Researcher: The target is an alginate lyase 2 domain-containing protein from Sphingomonas.

Target sequence: MRNLTMCLATAMAVLGAQQAQAACTIAAPSSPSTAAFGTLQLPIDADGNGSPDTVSGSRLQTYSSQYFERQGSDRIVMRVPTGSSATTPNSKYPRSELKEGRTWNVNEGCAGLAARVNIYDLPDSGDIVIGQIHQEATTPRPPVELHYTNGTIHADVMKQQTTEAGSPRTRLTIATGIPTHQAFSYSMTLAPGGLLTVTVNGKSQSTYLDGSFDSAKLYFKAGNYTQDTNGGSSVGFEALGVKHG

Starting minibinder sequence: SDDEQLIEIYRQLLEQLQALVRASDGDPESNQSVEDLGEHLRRRLLRRLAQSNDADVRAAAAQMLQIVEEVMRRYRASVDSNGDNRRRRRRRRR

Predicted structure:
């Protein structure tokens, strides 16, 4: 810090560190609330229509089953049993996963998802997507996927808007050595202008979401999107919340 | 309008870029953050130039793009004279 413009920039750098902490942050939630979520996607197709079953609206707020078990007000356990479950022709992997009940634009304000999570069982791949920033589109690809993979927590971030499956990602590795059966906290915040910050147990990594997403209709997902059809998986959410503004 | 809101956000990002460059004071450890924001902002401004139907928005984007390019040119020149960041600019990716 060393010039007259830096009087504002020094004050902004000091305020900027405080502003970054205050400007787009999410307070840790105290319970696993589903209030922000409009739909639960399940790993089963009980009606045989070729699409995974869903639970929506007010039914979701009281719904409990082996796939999404409410254990009092303290924990929700999201399970994907071993074996093939409901998928579309282009989807190989089942889920018990919440989808946010609204969409938002990256530049309309701060958006945040926070959770406290405990991995109880991993599929054979060792890989579960536990949080996402996804989008509504004709061929939607997820701008951000947050993975727990054999003790490593990383976010894969699309480099630009594309319909191409498997396009290159920017990887943020936030934590390693997180064992199963040990709860951890995560948050993802996306600020106007595209600054994405992913935090696990107080450690953060950041990148900029590309401007090609400025017109995207974004939404959060949280749950157990298991990255295998082999081996059952289960994830406990001990806290969960979404904040806008 | 949505375009006007985007331009204001980009102006704020430009101010942040200028502050980062001044705070770096030639320190090579700041280089990745400066380069990331500079390229991010440049790409957004180029997109507005290509896509906006509003001449005032395009003019604002062009003016900011000129500033970004000059800021980054000066920043890179200062880093190159410091020596340590020249390796990052001279290396070819494999």
């Amino acid at each position: 810090m060393r010039n007259l413009t830096m009087c504002l920039a020094t004050a902004m750098a000091v305020l900027g560190a405080q502003q970054a902490q205050a400007a787009c942050t999410i307070a840790a939630p105290s319970s696993p609330s589903t209030a922000a979520f409009g739909t639960l996607q399940l790993p089963i197709d009980a009606d045989g229509n070729g699409s995974p079953d869903t639970v929506s609206g007010s039914r979701l707020q009281t719904y409990s089953s082996q796939y999404f078990e409410r254990q009092g007000s303290d924990r929700i356990v999201m399970r994907v049993p071993t074996g093939s479950s409901a998928t579309t022709p282009n989807s190989k992997y089942p889920r018990s996963e919440l989808k946010e009940g609204r969409t938002w634009n990256v530049n309309e304000g701060c958006a945040g998802l926070a959770a406290r999570v405990n991995i109880y069982d991993l599929p054979d791949s060792g890989d579960i997507v536990i949080g996402q920033i996804h989008q509504e589109a004709t061929t939607p690809r997820p701008p951000v996927e947050l993975h727990y993979t054999n003790g490593t927590i990383h976010a894969d971030v699309m480099k630009q808007q594309t319909t191409e499956a498997g396009s290159p990602r920017t990887r943020l590795t936030i934590a390693t050595g997180i064992p199963t059966h040990q709860a951890f906290s995560y948050s993802m915040t996306l600020a106007p202008g595209g600054l994405l910050t992913v935090t696990v147990n107080g450690k953060s990594q950041s990148t900029y979401l590309d401007g090609s997403f400025d017109s995207a209709k974004l939404y959060f997902k949280a749950g157990n999107y298991t990255q295998d059809t082999n081996g059952g998986s289960s994830v406990g959410f001990e806290a969960l919340g979404v904040k806008h503004g | 309008s949505d375009d006007e809101q985007l331009i204001e956000i980009y102006r704020q990002l430009l101010e942040q870029l200028q502050a980062l460059v001044r705070a770096s004071d030639g320190d090579p450890e700041s280089n990745q953050s400066v380069e990331d924001l500079g390229e991010h902002l440049r790409r957004r401004l180029l997109r507005r130039l290509a896509q906006s139907n509003d001449a005032d928005v395009r003019a604002a984007a062009a003016q900011m793009l000129q500033i970004v390019e000059e800021v980054m040119r000066r920043y890179r020149a200062s880093v190159d004279s410091n020596g340590d960041n020249r390796r990052r600019r001279r290396r070819r990716r494999r």

Modeller: Every structure and outcome here reflects a computer's prediction of the interface, with nothing measured in a lab.

Researcher: The first candidate changes the binder's arginine 91 to alanine, in its tail. What happens?

Modeller: The replacement is predicted to be neutral. Neither Arg91 nor Ala91 keeps in touch with the target, so the lost charge has no evident partner. The starting design remains the parent, the best design so far, on which each candidate is built.

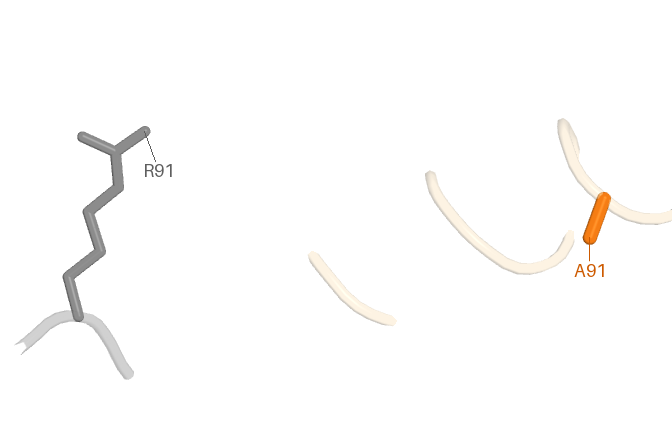
Binder arginine 91 to alanine, with the old side chain gray and the new one orange; target residues, blue in these close-ups, are too distant to appear here. In every panel, a dashed line is a polar contact in that particular model; the discussion ignores those that don't recur across predictions.

Researcher: What about isoleucine 7 to leucine and arginine 22 to alanine in the binder's first helix, with arginine 93 to phenylalanine in the tail?

Modeller: Together they are predicted to be harmless, but bring no gain and are not kept. None of these positions has a lasting contact before or after. The binder shifts, and its Tyr10 loses a hydrogen bond to target Asp214, which suggests that this bond is dispensable.

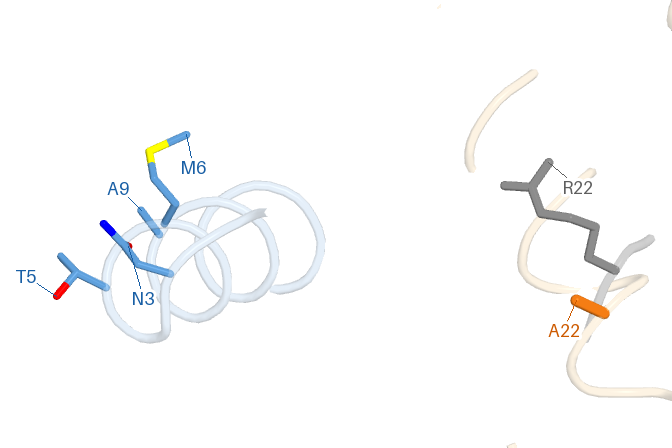
Binder arginine 22 to alanine, with target Asn3, Thr5, Met6 and Ala9.

Researcher: And glutamine 5 to phenylalanine in the first helix, with tyrosine 75 to phenylalanine in the third?

Modeller: That pair is predicted to be harmful, and the parent stays. Binder Gln5 only grazes target Asn107 and Tyr75 has no steady partner, yet the candidate cannot be placed reliably on the target. Such sparse contacts neither explain the loss nor show which replacement causes it.

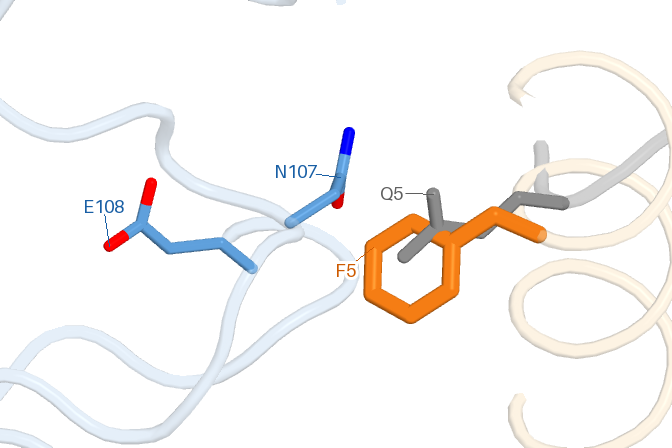
Binder glutamine 5 to phenylalanine, with target Asn107 and Glu108.

Researcher: How does isoleucine 9 to glycine, in the first helix, fare alone?

Modeller: It is predicted to be strongly deleterious and is dropped. Binder Ile9 rests against target Asn107 and Pro192, whereas with glycine no convincing bound arrangement emerges. Removing the side chain probably costs that packing, and glycine's flexible backbone may also loosen the helix.

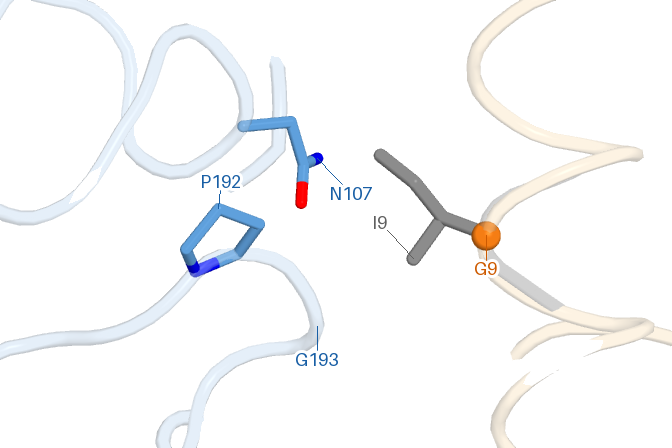
Binder isoleucine 9 to glycine, with target Asn107, Pro192 and Gly193.

Researcher: What comes of aspartate 25 to tyrosine in a loop, plus arginine 44 to glutamine in the second helix?

Modeller: This candidate is predicted to be very harmful, so the parent stands. Binder Arg44 hydrogen-bonds to the backbone of target Gly193 and Leu209, lies against Gly211 and forms a salt bridge with Asp214. Glutamine is shorter and uncharged, and the candidate's position on the target becomes uncertain. Since binder Asp25 has no stable contact, losing Arg44 is the likelier cause, though the two are not separated.

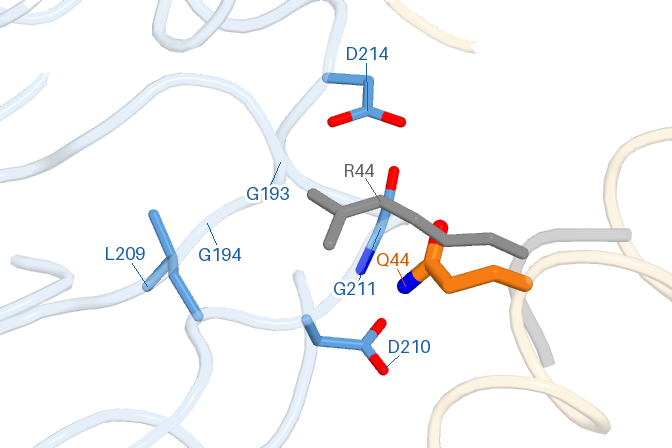
Binder arginine 44 to glutamine, with target Gly193, Leu209, Gly211 and Asp214.

Researcher: What about asparagine 82 to leucine, in the third helix?

Modeller: The predicted effect is neutral, and the parent is unchanged. The binder's placement shifts, but neither the polar amide nor the hydrophobic leucine finds a regular partner on the target.

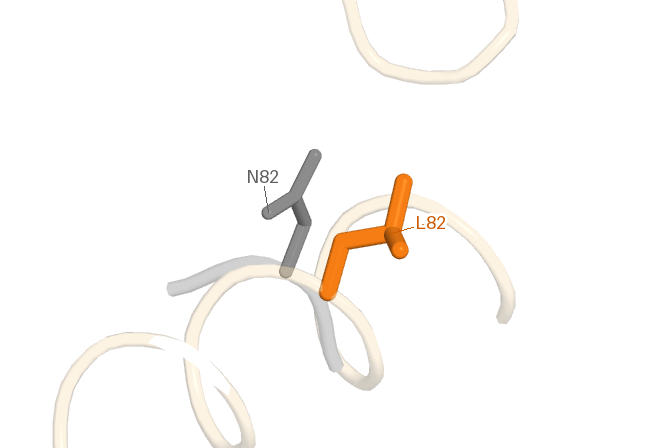
Binder asparagine 82 to leucine, with no target residue near enough to show.

Researcher: Suppose we combine isoleucine 9 to arginine with two replacements in the second helix, leucine 37 to isoleucine and arginine 47 to asparagine.

Modeller: The combination is predicted to be highly deleterious and is discarded. In the parent, binder Ile9 meets target Asn107 and Pro192, and binder Leu37 leans on target Tyr208. Binder Arg47 makes a salt bridge with target Asp210 while lying along Gly211 and Ser212. The candidate has no dependable docking position. A charge at a packing site, altered branching and a lost salt bridge could each contribute.

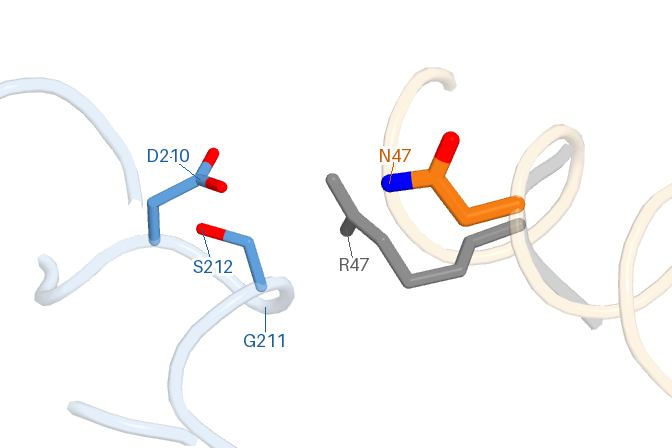
Binder arginine 47 to asparagine, with target Asp210, Gly211 and Ser212.

Researcher: And leucine 13 to alanine in the first helix, with arginine 43 to lysine in the second?

Modeller: These are predicted to be severely harmful together, and neither is kept. Binder Leu13 covers target Gly193, and binder Arg43 pairs with the charge of target Asp210. After the replacements, the binding mode is unresolved. Alanine may be too short to reach the glycine backbone, and lysine keeps the charge without arginine's broad hydrogen-bonding group. Either could be responsible.

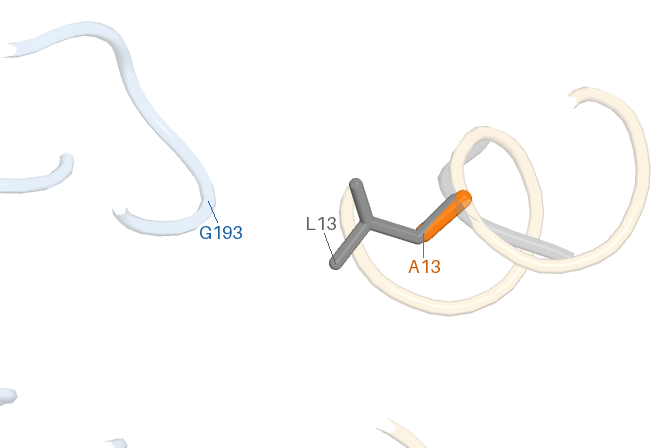
Binder leucine 13 to alanine, with target Gly193.

Researcher: What happens with alanine 19 to phenylalanine in the first helix, alongside arginine 47 to tyrosine?

Modeller: The pair is predicted to be deleterious, so the parent remains. Binder Ala19 has no persistent contact, while tyrosine cannot reproduce the salt bridge from binder Arg47 to target Asp210. That may be why the candidate lacks a trustworthy placement, although the bulky Phe19 could also matter.

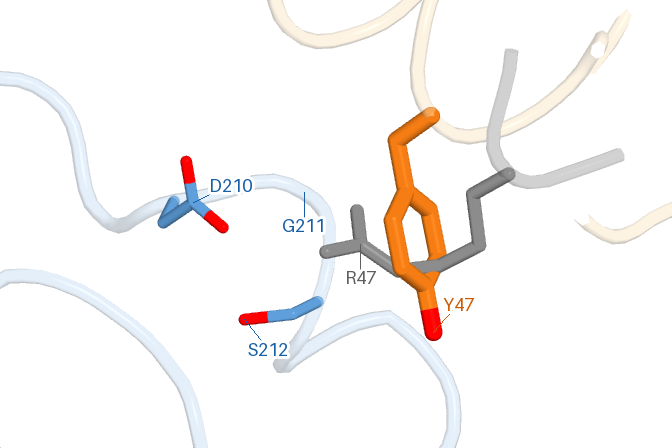
Binder arginine 47 to tyrosine, with target Asp210, Gly211 and Ser212.

Researcher: How about alanine 19 to serine by itself?

Modeller: Serine is predicted to be harmless, with no advantage to carry forward. The binder repositions, but neither small side chain engages the target consistently. This says little about whether a large ring fits there.

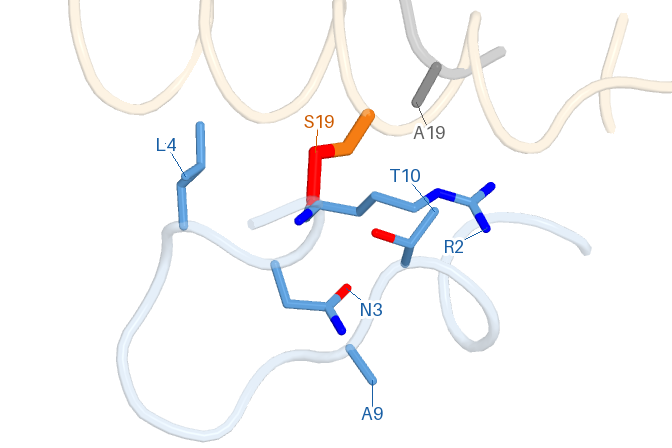
Binder alanine 19 to serine, with target Arg2, Asn3, Leu4, Ala9 and Thr10.

Researcher: What about aspartate 2 to phenylalanine and isoleucine 9 to valine in the first helix, with aspartate 27 to serine in a loop?

Modeller: This set is predicted to be beneficial and becomes the parent. Where binder Asp2 has no steady contact, Phe2 settles against target Asp214 and Ser215. The smaller Val9 retains target Asn107 but gives up Pro192, and binder position 27 stays unengaged. The binder also shifts, and its Leu6 comes away from target Asn107. Trading a negative charge for a broad packing surface beside an acidic residue plausibly helps, but no candidate isolates Phe2.

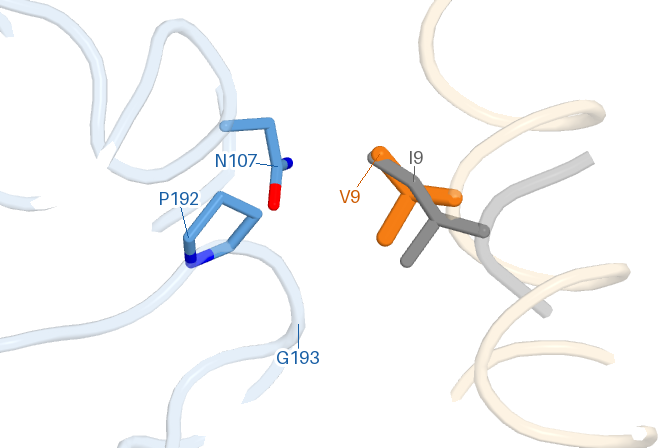
Binder isoleucine 9 to valine, with target Asn107, Pro192 and Gly193.

Researcher: On that parent, what do leucine 6 to glutamine and valine 9 to isoleucine do in the first helix?

Modeller: They are predicted to be neutral overall, so Leu6 and Val9 stay. Binder Leu6 sits against target Asp214, whereas Gln6 merely brushes it and Asn107. Meanwhile, binder Ile9 regains target Pro192. Packing lost at one position may offset packing gained at the other, or both differences may be unimportant.

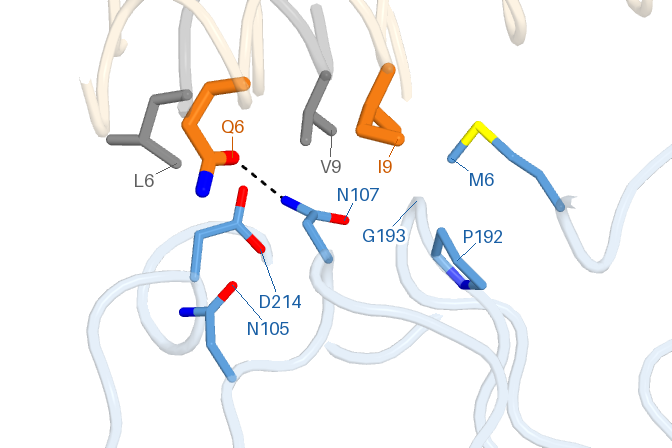
Binder valine 9 to isoleucine and leucine 6 to glutamine, with target Asn107, Pro192, Gly193 and Asp214.

Researcher: And tyrosine 10 to leucine in the first helix, with arginine 47 to lysine in the second?

Modeller: The pair is predicted to be helpful, and both pass into the new parent. The contacts do not explain the gain. Binder Leu10 lacks the tyrosine's hydrogen bond to target Asp214 and gains no steady contact. Binder Lys47 only skims target Ser212, without the arginine's salt bridge or packing. As the binder moves, its Arg44 also loses the hydrogen bond to the backbone of target Leu209.

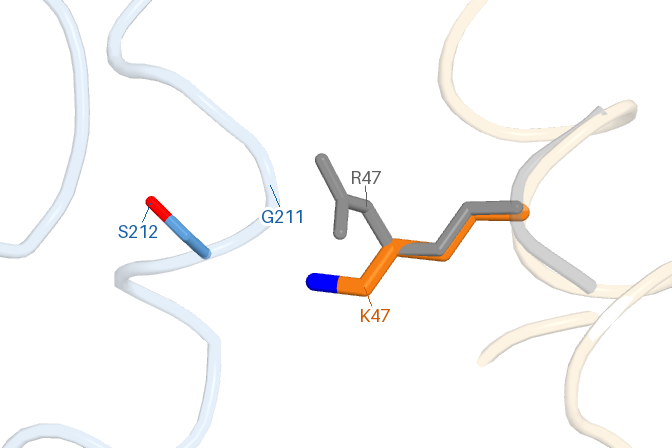
Binder arginine 47 to lysine, with target Gly211 and Ser212.

Researcher: What does histidine 40 to isoleucine do, in the second helix?

Modeller: It is predicted to be strongly deleterious, and histidine stays. Binder His40 hydrogen-bonds to the backbone of target Gly193 and rests on Tyr208, while the isoleucine candidate has no well-defined place on the target. Isoleucine offers neither a side-chain hydrogen bond nor a flat ring, so this site probably needs more than hydrophobic bulk.

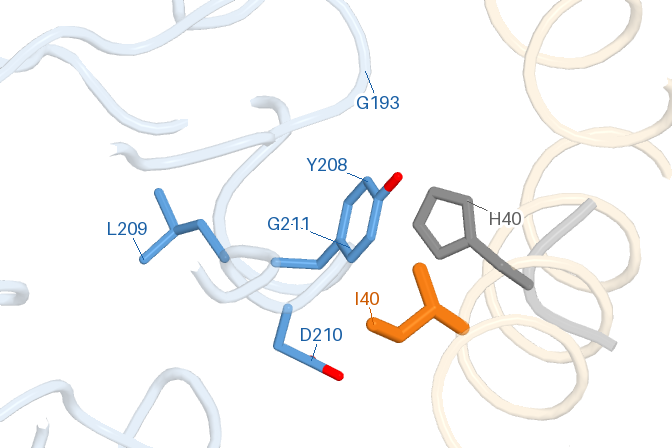
Binder histidine 40 to isoleucine, with target Gly193, Tyr208, Leu209, Asp210 and Gly211.

Researcher: What about lysine 47 to arginine, returning that position to its starting residue?

Modeller: The reversal is predicted to be beneficial, making this the parent. Binder Arg47 recovers the salt bridge to target Asp210 and the packing along Gly211 and Ser212, and binder Arg44 now also presses against target Gly193. Arginine's flat, charged end seems to suit this loop better than lysine's amine.

This candidate differs from the most recent Tyr10 parent only by Leu10, so the earlier gain points to that replacement. Leucine may favor the helix or its internal packing, though that is an inference.

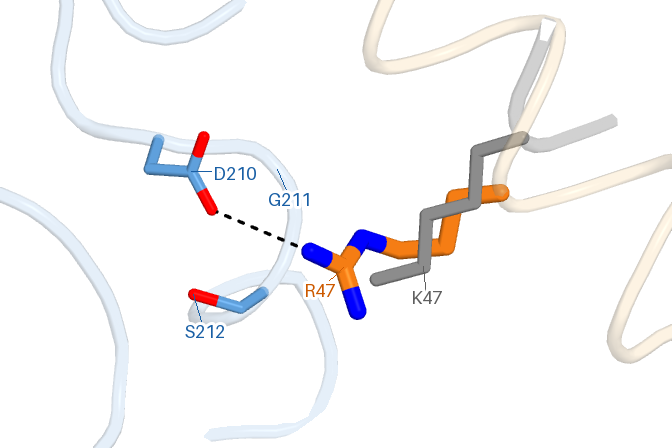
Binder lysine 47 to arginine, with target Asp210, Gly211 and Ser212.

Researcher: How does glutamine 5 to phenylalanine fare with asparagine 53 to glycine in a loop and asparagine 82 to leucine?

Modeller: The three are predicted to be harmful together and are left behind. Binder Phe5 makes fuller contact with target Asn107 than Gln5 does, while the other two positions remain unengaged, so the contacts give no clear cause. Phe5 is suspect because both candidates carrying it lose ground, and Leu82 alone is neutral in the starting design, but added flexibility from Gly53 cannot be excluded.

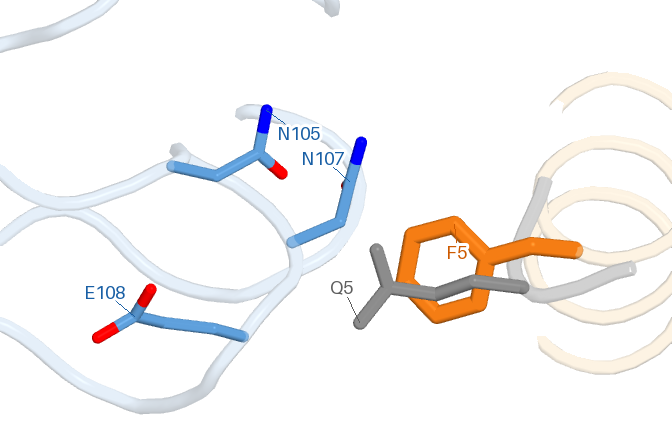
Binder glutamine 5 to phenylalanine, with target Asn105, Asn107 and Glu108.

Researcher: And arginine 86 to phenylalanine, in the third helix?

Modeller: That is predicted to be neutral, leaving the parent in place. Despite a shift in the binder's position, neither the charged side chain nor the aromatic one holds a contact with the target.

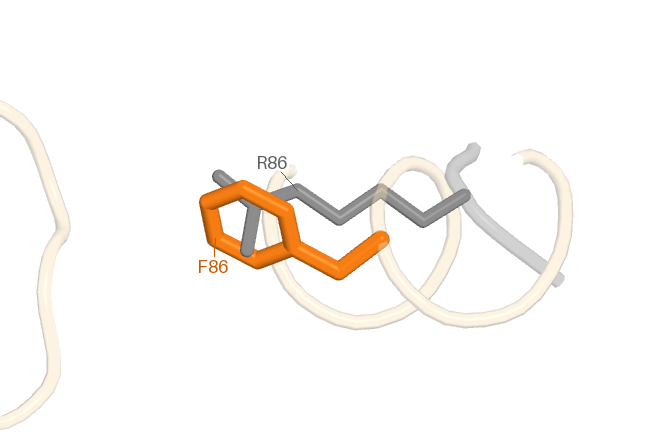
Binder arginine 86 to phenylalanine, with no target residue close enough to draw.

Researcher: What about arginine 22 to alanine in the first helix, with arginine 76 to tyrosine in the third?

Modeller: They are predicted to be harmless but no improvement, so neither is adopted. The binder's placement changes, yet both positions lack stable target partners before and after, which may be why these charges are expendable.

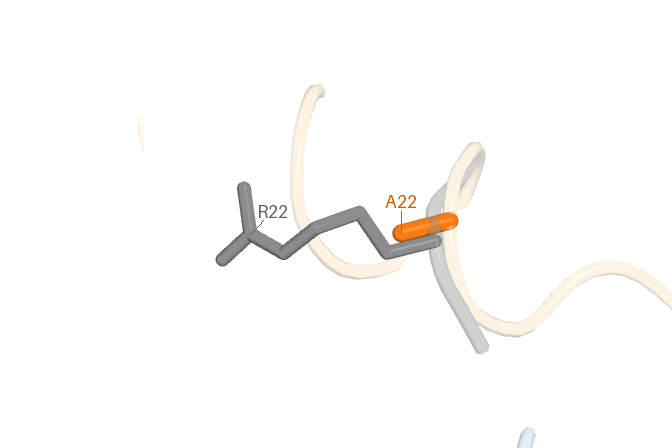
Binder arginine 22 to alanine, with no target residue within drawing range.

Researcher: Which design is best overall?

Modeller: The current parent, which is predicted to be far better than the start and has a confidently modelled interface. It carries aspartate 2 to phenylalanine, isoleucine 9 to valine, tyrosine 10 to leucine and aspartate 27 to serine.

Final sequence: SFDEQLIEVLRQLLEQLQALVRASDGSPESNQSVEDLGEHLRRRLLRRLAQSNDADVRAAAAQMLQIVEEVMRRYRASVDSNGDNRRRRRRRRR

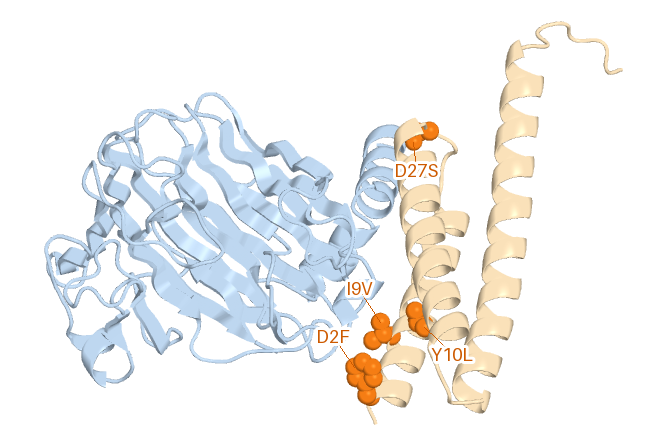
The whole final complex, with the target pale blue, the binder pale orange and side chains that differ from the start as orange spheres.

Researcher: So what does this target want from a binder?

Modeller: The predictions favor two helices with different jobs. The binder's second helix supplies charge and hydrogen bonds: its Arg43 and Arg47 pair with target Asp210, its Arg44 pairs with target Asp214, and its His40 and Arg44 reach the backbone of target Gly193. Binder Leu37 and His40 cover target Tyr208. Single replacements support histidine at 40 and arginine at 47, while evidence for the others comes from combinations.

The first helix supplies hydrophobic packing, with binder Phe2 and Leu6 against target Asp214, binder Val9 against target Asn107, and binder Leu13 over target Gly193. Valine and isoleucine both appear acceptable at binder position 9, and leucine is favored over tyrosine at 10 despite having no steady target contact.

The predictions argue against glycine at binder position 9, isoleucine at 40 and lysine at 47. Less directly, they discourage shortening Leu13, replacing Arg43 or Arg44, and putting phenylalanine at 5. They show little to gain from the replacements tried in the third helix and tail.